Biochemist: The target is a calcium-binding protein from a Chloroflexota bacterium.

Target sequence: MDETRLKSLLGEAIAHCYDEEDEFWAIFSALVGRVSYPLQVRIEGEEAILVGMDGAASAPEVGVMARVQRGTEEVVVLLDNVEVVTGDPGSLAWLEVYRYWRGGGR

Starting nanobody: QVQLVESGGGLVRPGGSLRLSCAASGSTFIIDFMGWYRQAPGKQRELVARISNGGRIKYADSVKGRFTISRDNAKNAVYLQMNSLKPEDTAVYYCNAKRLDPDFTSYWGQGTQVTVSS

Structure prediction before any mutation:
Amino acid sequence: MDETRLKSLLGEAIAHCYDEEDEFWAIFSALVGRVSYPLQVRIEGEEAILVGMDGAASAPEVGVMARVQRGTEEVVVLLDNVEVVTGDPGSLAWLEVYRYWRGGGR
Amino acid sequence: QVQLVESGGGLVRPGGSLRLSCAASGSTFIIDFMGWYRQAPGKQRELVARISNGGRIKYADSVKGRFTISRDNAKNAVYLQMNSLKPEDTAVYYCNAKRLDPDFTSYWGQGTQVTVSS
């Protein structure tokens, strides 16, 4: 996804935010509502299934925490450490928006 | 739409206590986060304390051990007990509520003045 489209999606998500904490939660809401779970991912090189985000574990000072199914076990891991293997273009776009914003992009 | 009404601010001497209250009206569902922020003149707004609907709490380092946040999920109300107040705590205190689903919404109160002075 090109940077112009990234900025457009980011701008849509954070249009009514007052500060960086609001931006974090607005992007979190987009990740919950606009990503079509499940997605195939890898954690530390091992295949797993991204099944959602964990709002109770997520915080601006920590980052977005992802719910990931590994075999029969669901674990909560930092989304920064989740490598997406496949997903629909819309879901991949929102995950890229998070990484762009997380890295200081505007 | 949700409206937040703060109360409990005022003038107090150093070492004193105040209790802030905030209730959300216009909503029949539990709000994901409620909290208190403060802003002194010429400074950026800062988090004081935040509590989730599940009871997970975050305090600013500067208030830890002196302030206690709590909430009543049935009333969508949040409280801040402020003990051992210092002149540095002087600010306008804002209630905040965040709803994450279906879309992100953040609600702010009008603010209540807290002044700690001799």

Structural biologist: All the structures and outcomes we discuss are computed predictions, unverified by measurement.

Biochemist: Numbering sequentially along each chain, what does K98W/D103Q do in the nanobody's CDR3?

Structural biologist: K98 lies against target E21 and W25 and forms a salt bridge with D22, while D103 has no stable contact. The pair is predicted to diminish binding sharply, leaving no reliable pose. Replacing a positive charge with a bulky ring beside acidic residues is a plausible cause, though D103Q may contribute.

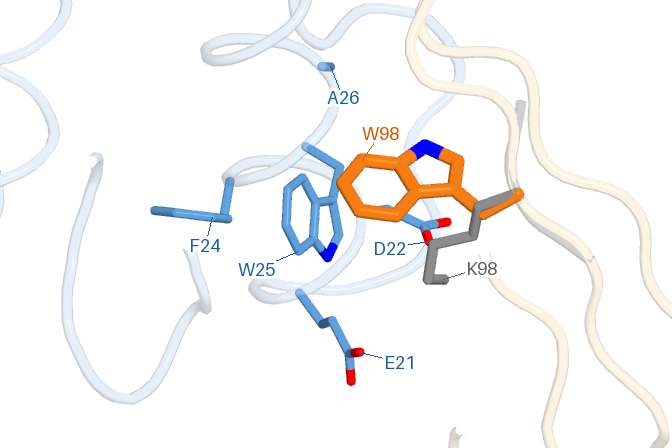
K98W, overlaid on the parent's pose near target E21, D22 and W25, with the old side chain gray, the new one orange and target residues blue. Dashes in these pictures mark polar contacts in a single prediction; the text goes by what most predictions agree on, which may be fewer bonds.

Biochemist: What about F104Y, in the same loop?

Structural biologist: F104 rests on the target helix at D22, W25 and A26. With tyrosine, predicted affinity decreases and the placement becomes uncertain. The added hydroxyl may be hard to accommodate in this sequence.

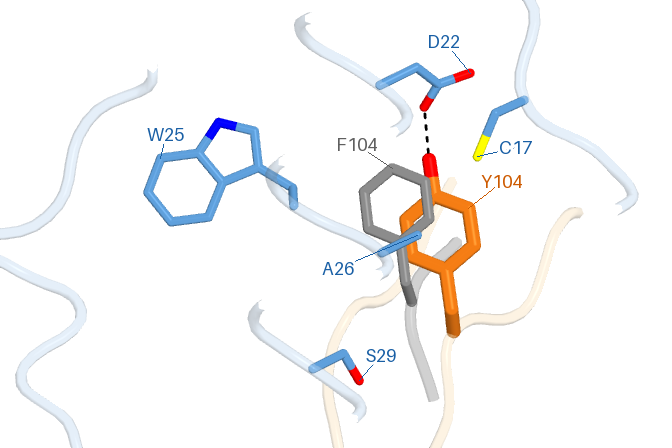
F104Y beside target D22, W25 and A26.

Biochemist: And R50M/L100Y?

Structural biologist: R50, in CDR2, forms salt bridges with target E21 and E61. L100, in CDR3, contacts target W25 and F28, and its backbone hydrogen-bonds to S29. This variant is predicted to be strongly deleterious, with no dependable pose. Either lost charge pairing or crowding by tyrosine could be responsible.

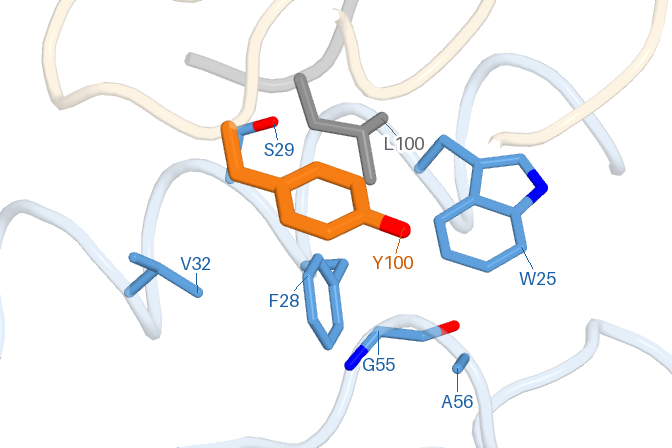
L100Y near target W25, F28 and S29.

Biochemist: How does F33M/R56G fare?

Structural biologist: F33, in CDR1, leans on target W25, and R56, in CDR2, only grazes A56. The pair is predicted to be neutral, so the parent sequence stays. M33 still meets W25, while G56 makes no lasting contact. A flexible hydrophobic chain can apparently stand in for the ring.

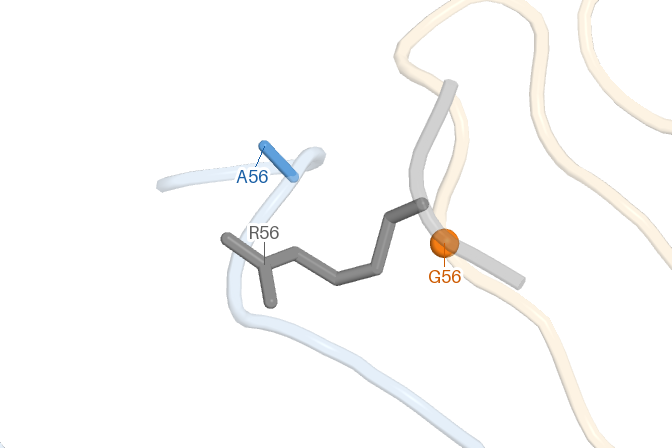
R56G near target A56.

Biochemist: Suppose leucine and phenylalanine trade places, as L100F/F104L?

Structural biologist: L100 covers target W25 and F28, and F104 covers D22, W25 and A26. Predicted affinity decreases steeply, and no convincing complex emerges. The composition is unchanged, which suggests that side-chain shape matters at one or both sites.

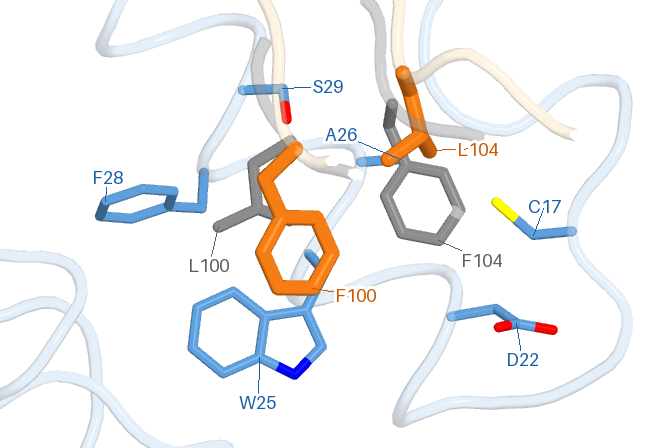
L100F/F104L around target D22, W25, A26 and F28.

Biochemist: What happens with F33V/R50W?

Structural biologist: These replace the ring against target W25 and the arginine paired with E21 and E61. Together they are predicted to diminish binding, and the pose is uncertain. Tryptophan cannot form those salt bridges, but the two effects are not separable here.

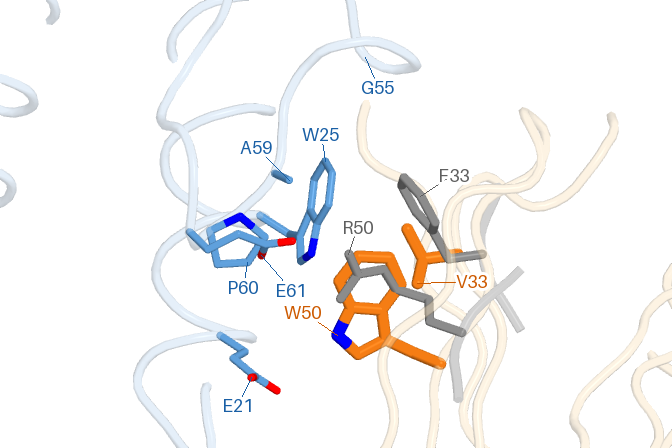
F33V/R50W near target E21, W25 and E61.

Biochemist: And F33P alone?

Structural biologist: Again the residue against target W25 changes. Proline is predicted to be highly deleterious, with no trustworthy pose. It restricts the backbone and lacks an amide hydrogen, so it may distort the strand leaving CDR1.

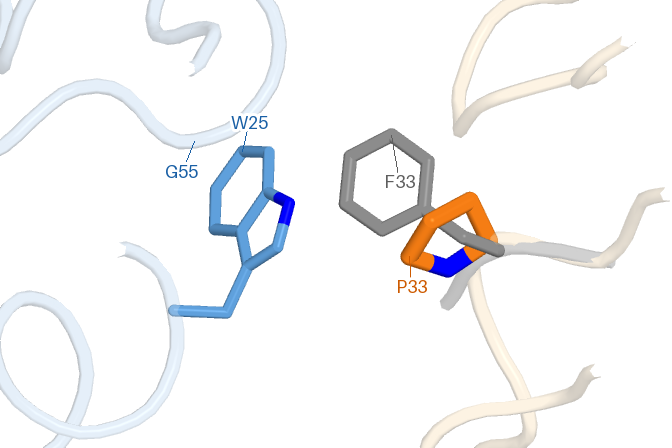
F33P overlaid on the parent's pose, near target W25 and G55.

Biochemist: What about N53D/G54S in CDR2?

Structural biologist: Neither original residue makes sustained contact with the target. Predicted affinity is essentially unchanged, and the pair is not kept. The replacements also stay clear of the interface, which probably explains the tolerance.

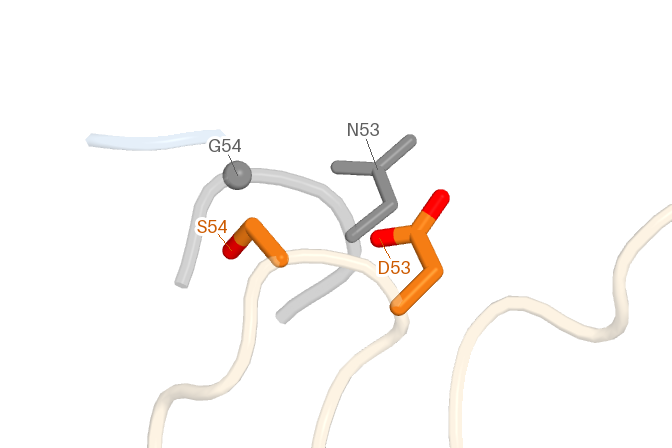
N53D/G54S, with no target residue close enough to be shown.

Biochemist: How does F33R compare?

Structural biologist: It puts a charge where phenylalanine meets target W25, and it is predicted to diminish binding greatly. No reliable pose results. Arginine can stack on tryptophan, but methionine's tolerance here suggests this site prefers a nonpolar group.

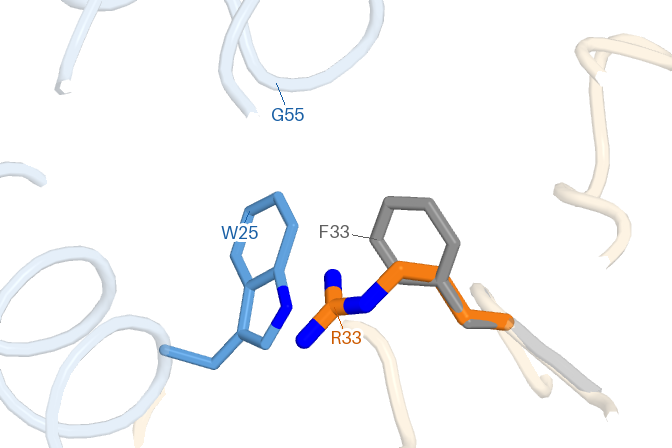
F33R overlaid on the parent's pose, beside target W25 and G55.

Biochemist: And F104L by itself?

Structural biologist: The ring on target D22, W25 and A26 becomes a smaller aliphatic group. Predicted affinity decreases markedly, without a credible pose. Leucine probably covers the helix less well, and this alone could account for the result of L100F/F104L.

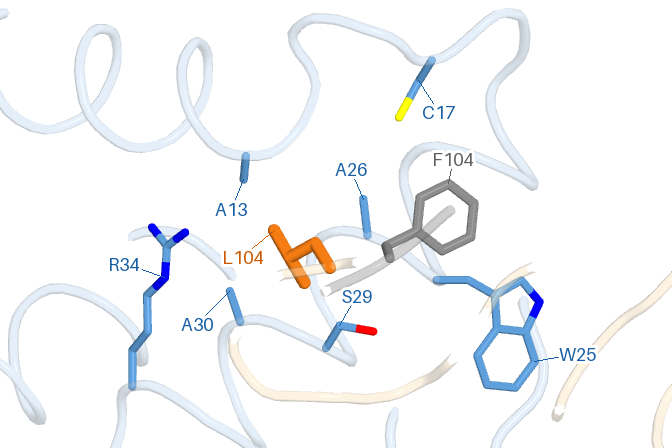
F104L near target W25, A26 and S29.

Biochemist: What does F33V/L100I do?

Structural biologist: Both original residues touch target W25, and L100 also reaches F28 and S29. The pair is predicted to boost binding substantially and becomes the parent sequence. V33 and I100 keep those contacts. Framework Y37 shifts its hydrogen bond from target E21 to D19, and the backbone of framework R45 gains one to target Y18. Compact, beta-branched side chains may let the nanobody seat better, though neither change can be credited alone.

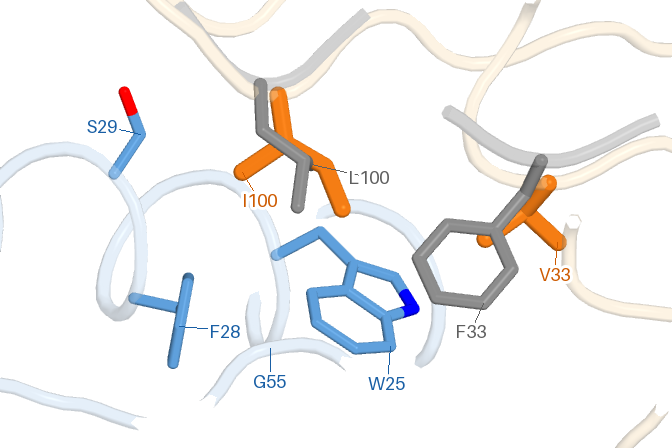
F33V/L100I around target W25, F28 and S29.

Biochemist: How does F104Y behave on this new parent?

Structural biologist: F104 now contacts target C17, D22, W25 and A26, with a backbone hydrogen bond to S29. Tyrosine is predicted to be strongly deleterious, and the pose is again uncertain. This arrangement may also leave little room for a hydroxyl.

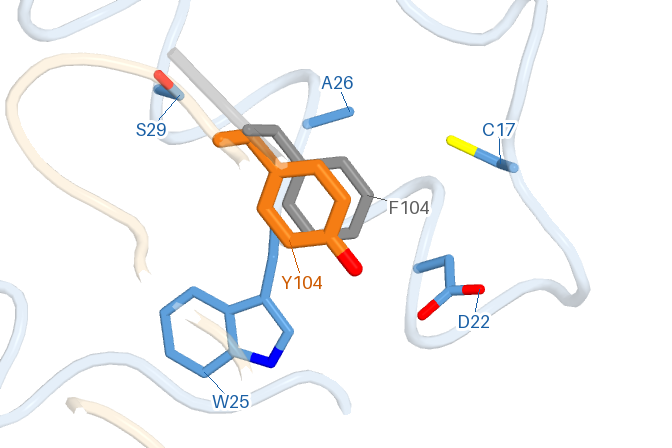
F104Y among target C17, D22, W25, A26 and S29.

Biochemist: And its neighbor, with D103L?

Structural biologist: D103 only brushes target S29. Predicted affinity decreases sharply, and no dependable pose remains. So faint a contact does not explain that; perhaps aspartate helps shape CDR3 or suits a solvent-exposed spot.

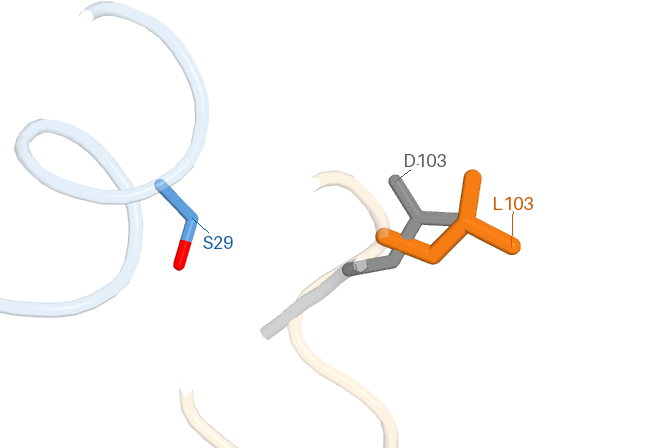
D103L near target S29.

Biochemist: What about S106K, further along CDR3?

Structural biologist: S106 hydrogen-bonds to target D22. Lysine is predicted to diminish binding considerably, although it forms a salt bridge with D22 and a hydrogen bond to the backbone of target H16. Nanobody K98 shifts from E21 toward D22, and I100 loses its backbone bond to S29. The local gains may come at the expense of the loop's overall fit.

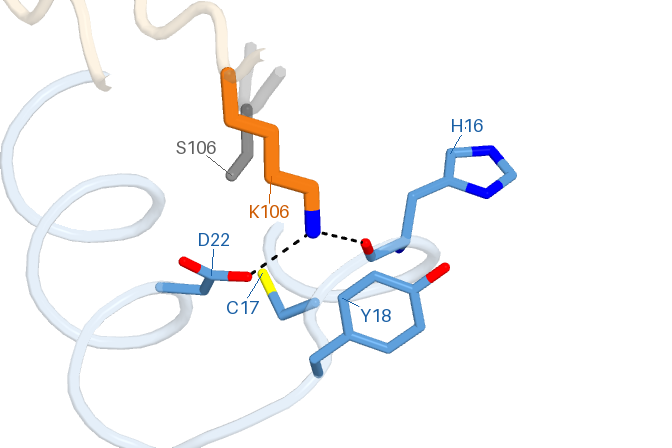
S106K near target H16, Y18 and D22.

Biochemist: How about S52V/F104Y?

Structural biologist: S52, in CDR2, has no persistent contact, while F104 sits on target C17, D22, W25 and A26. The combination is predicted to be beneficial and is carried forward. V52 reaches W25, and Y104 hydrogen-bonds to D22 while lying along W25, A26 and S29. Nanobody R56 picks up target V62, and S106 loses its bond to D22. Since F104Y alone was unfavorable on this same parent, valine probably adjusts the fit so that the hydroxyl becomes usable. S52V is not tested alone.

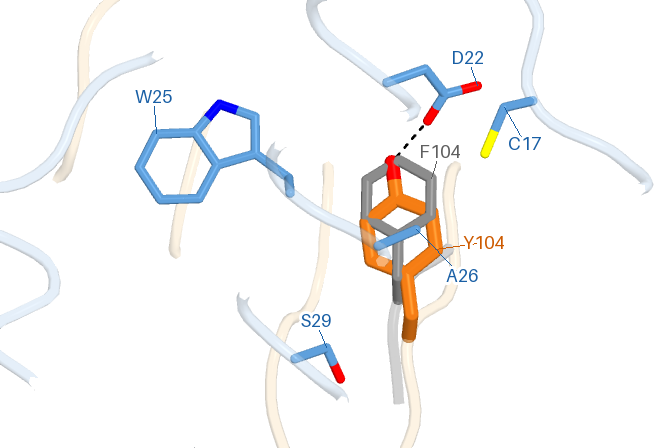
F104Y beside target D22, W25, A26 and S29.

Biochemist: And S106K on that background?

Structural biologist: Here S106 hardly reaches target D22. Predicted affinity increases, and this variant becomes the parent sequence. K106 forms a salt bridge with D22, hydrogen-bonds to the H16 backbone and lies against Y18. Nanobody N96 and K98 gain hydrogen bonds to Y18, while R45 leaves it and K98 loses its salt bridge to D22. The reversal may arise because serine no longer has a bond to give up, and I100 keeps its hold on S29 this time.

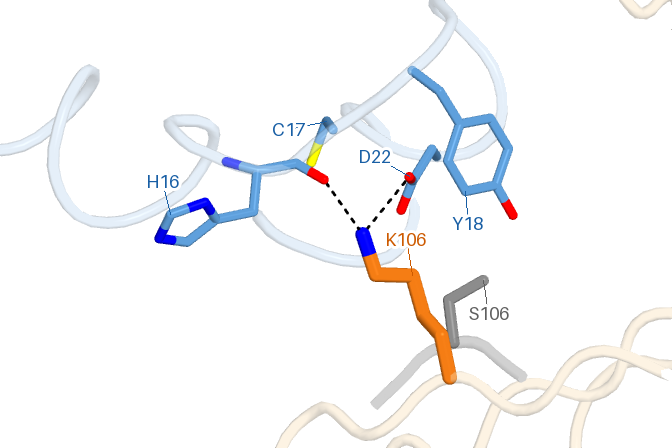
S106K among target H16, C17, Y18 and D22.

Biochemist: What does D103E/Y104I do?

Structural biologist: D103 skims target S29. Y104 hydrogen-bonds to both the side chain and backbone of D22 and covers W25, A26 and S29. The pair is predicted to be deleterious. E103 remains peripheral, and I104 keeps the packing but loses the bonds to D22. Nanobody N96 and K98 lose their bonds to Y18, and I100 its bond to S29, though R45 and K98 recover their earlier contacts. Losing tyrosine is the likelier cause, but it is not isolated.

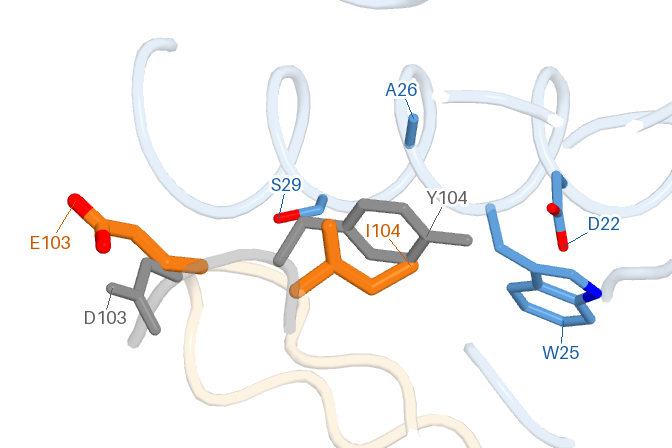
D103E/Y104I near target D22, W25, A26 and S29.

Biochemist: And V33W/Y104F?

Structural biologist: V33 touches target W25, and Y104 ties into D22 and S29. This variant is predicted to diminish binding severely. W33 contacts W25 and adds a hydrogen bond to E21, but F104 loses the hydrogen bonds to D22 and S29. The bonds from nanobody N96 and K98 to Y18 disappear too. Extra bulk at 33, the missing hydroxyl, or both may unsettle the fit.

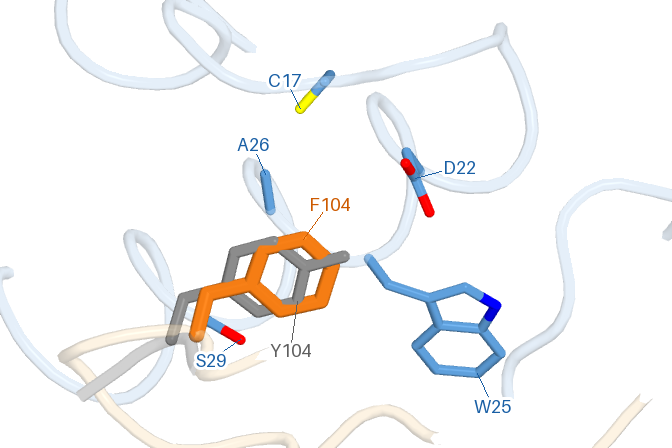
Y104F beside target D22, W25 and A26.

Biochemist: What about R50L/D101W?

Structural biologist: R50 pairs with target E21 and E61, and D101, in CDR3, rests on V32. Predicted affinity decreases greatly. L50 still touches E21 but forms no salt bridges, while W101 spreads over target V32 and G33. Nanobody K58 pairs with E21, but V33 loses W25, and Y37 loses Y18 and its bond to D19. The added packing probably cannot repay the lost charge pairing, although tryptophan might itself displace the binder.

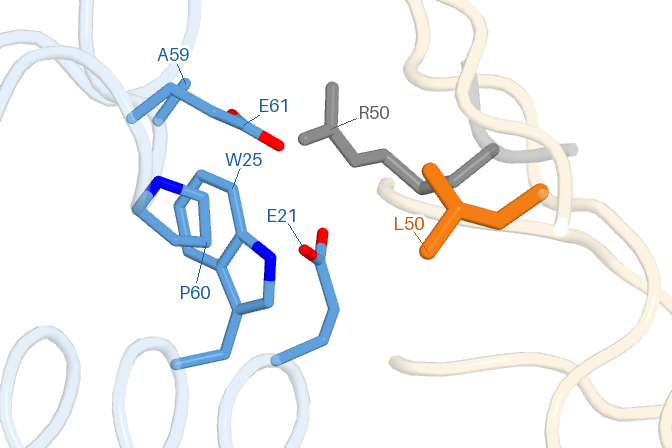
R50L near target E21 and E61.

Biochemist: Which design is best overall?

Structural biologist: The one carrying F33V/S52V/L100I/F104Y/S106K. Its predicted affinity is far above that of the starting nanobody, and its interface is modelled with confidence.

Final sequence: QVQLVESGGGLVRPGGSLRLSCAASGSTFIIDVMGWYRQAPGKQRELVARIVNGGRIKYADSVKGRFTISRDNAKNAVYLQMNSLKPEDTAVYYCNAKRIDPDYTKYWGQGTQVTVSS

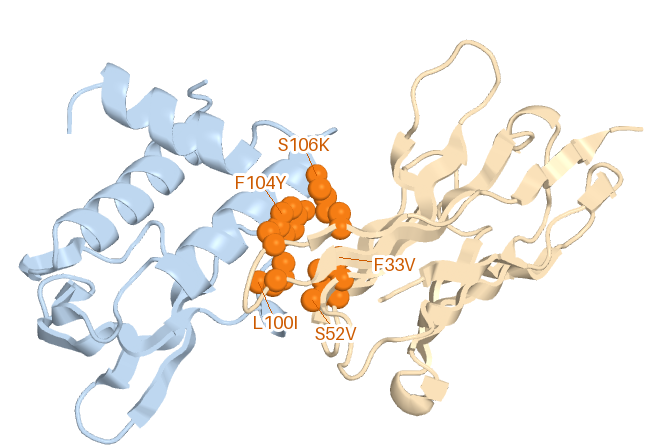
The final complex, with the target pale blue, the nanobody pale orange and the side chains that differ from the start shown as orange spheres.

Biochemist: So what does this target want from a binder?

Structural biologist: The predictions favor compact hydrophobic side chains around target W25: valine at nanobody positions 33 and 52, and isoleucine at 100, which also reaches F28. Position 104 does best with an aromatic ring along the helix, and the backbones of 100 and 104 hydrogen-bond to target S29.

They also favor positive charge facing the acidic residues, with R50 against target E21 and E61, and K98 and K106 beside D22. Target Y18 is held by nanobody Y37, N96, K98, K106 and W108, with Y37 also bonding to D19. Context matters, since Y104 is favored only alongside V52, and K106 only once both are present.

The predictions argue against proline or arginine at 33, leucine at 103 and aliphatic residues at 104. Variants that replace R50 or K98, or put an aromatic ring at 100, also fare poorly, though each carries a second change. Even a new salt bridge or hydrogen bond can accompany lower predicted affinity when contacts elsewhere are lost.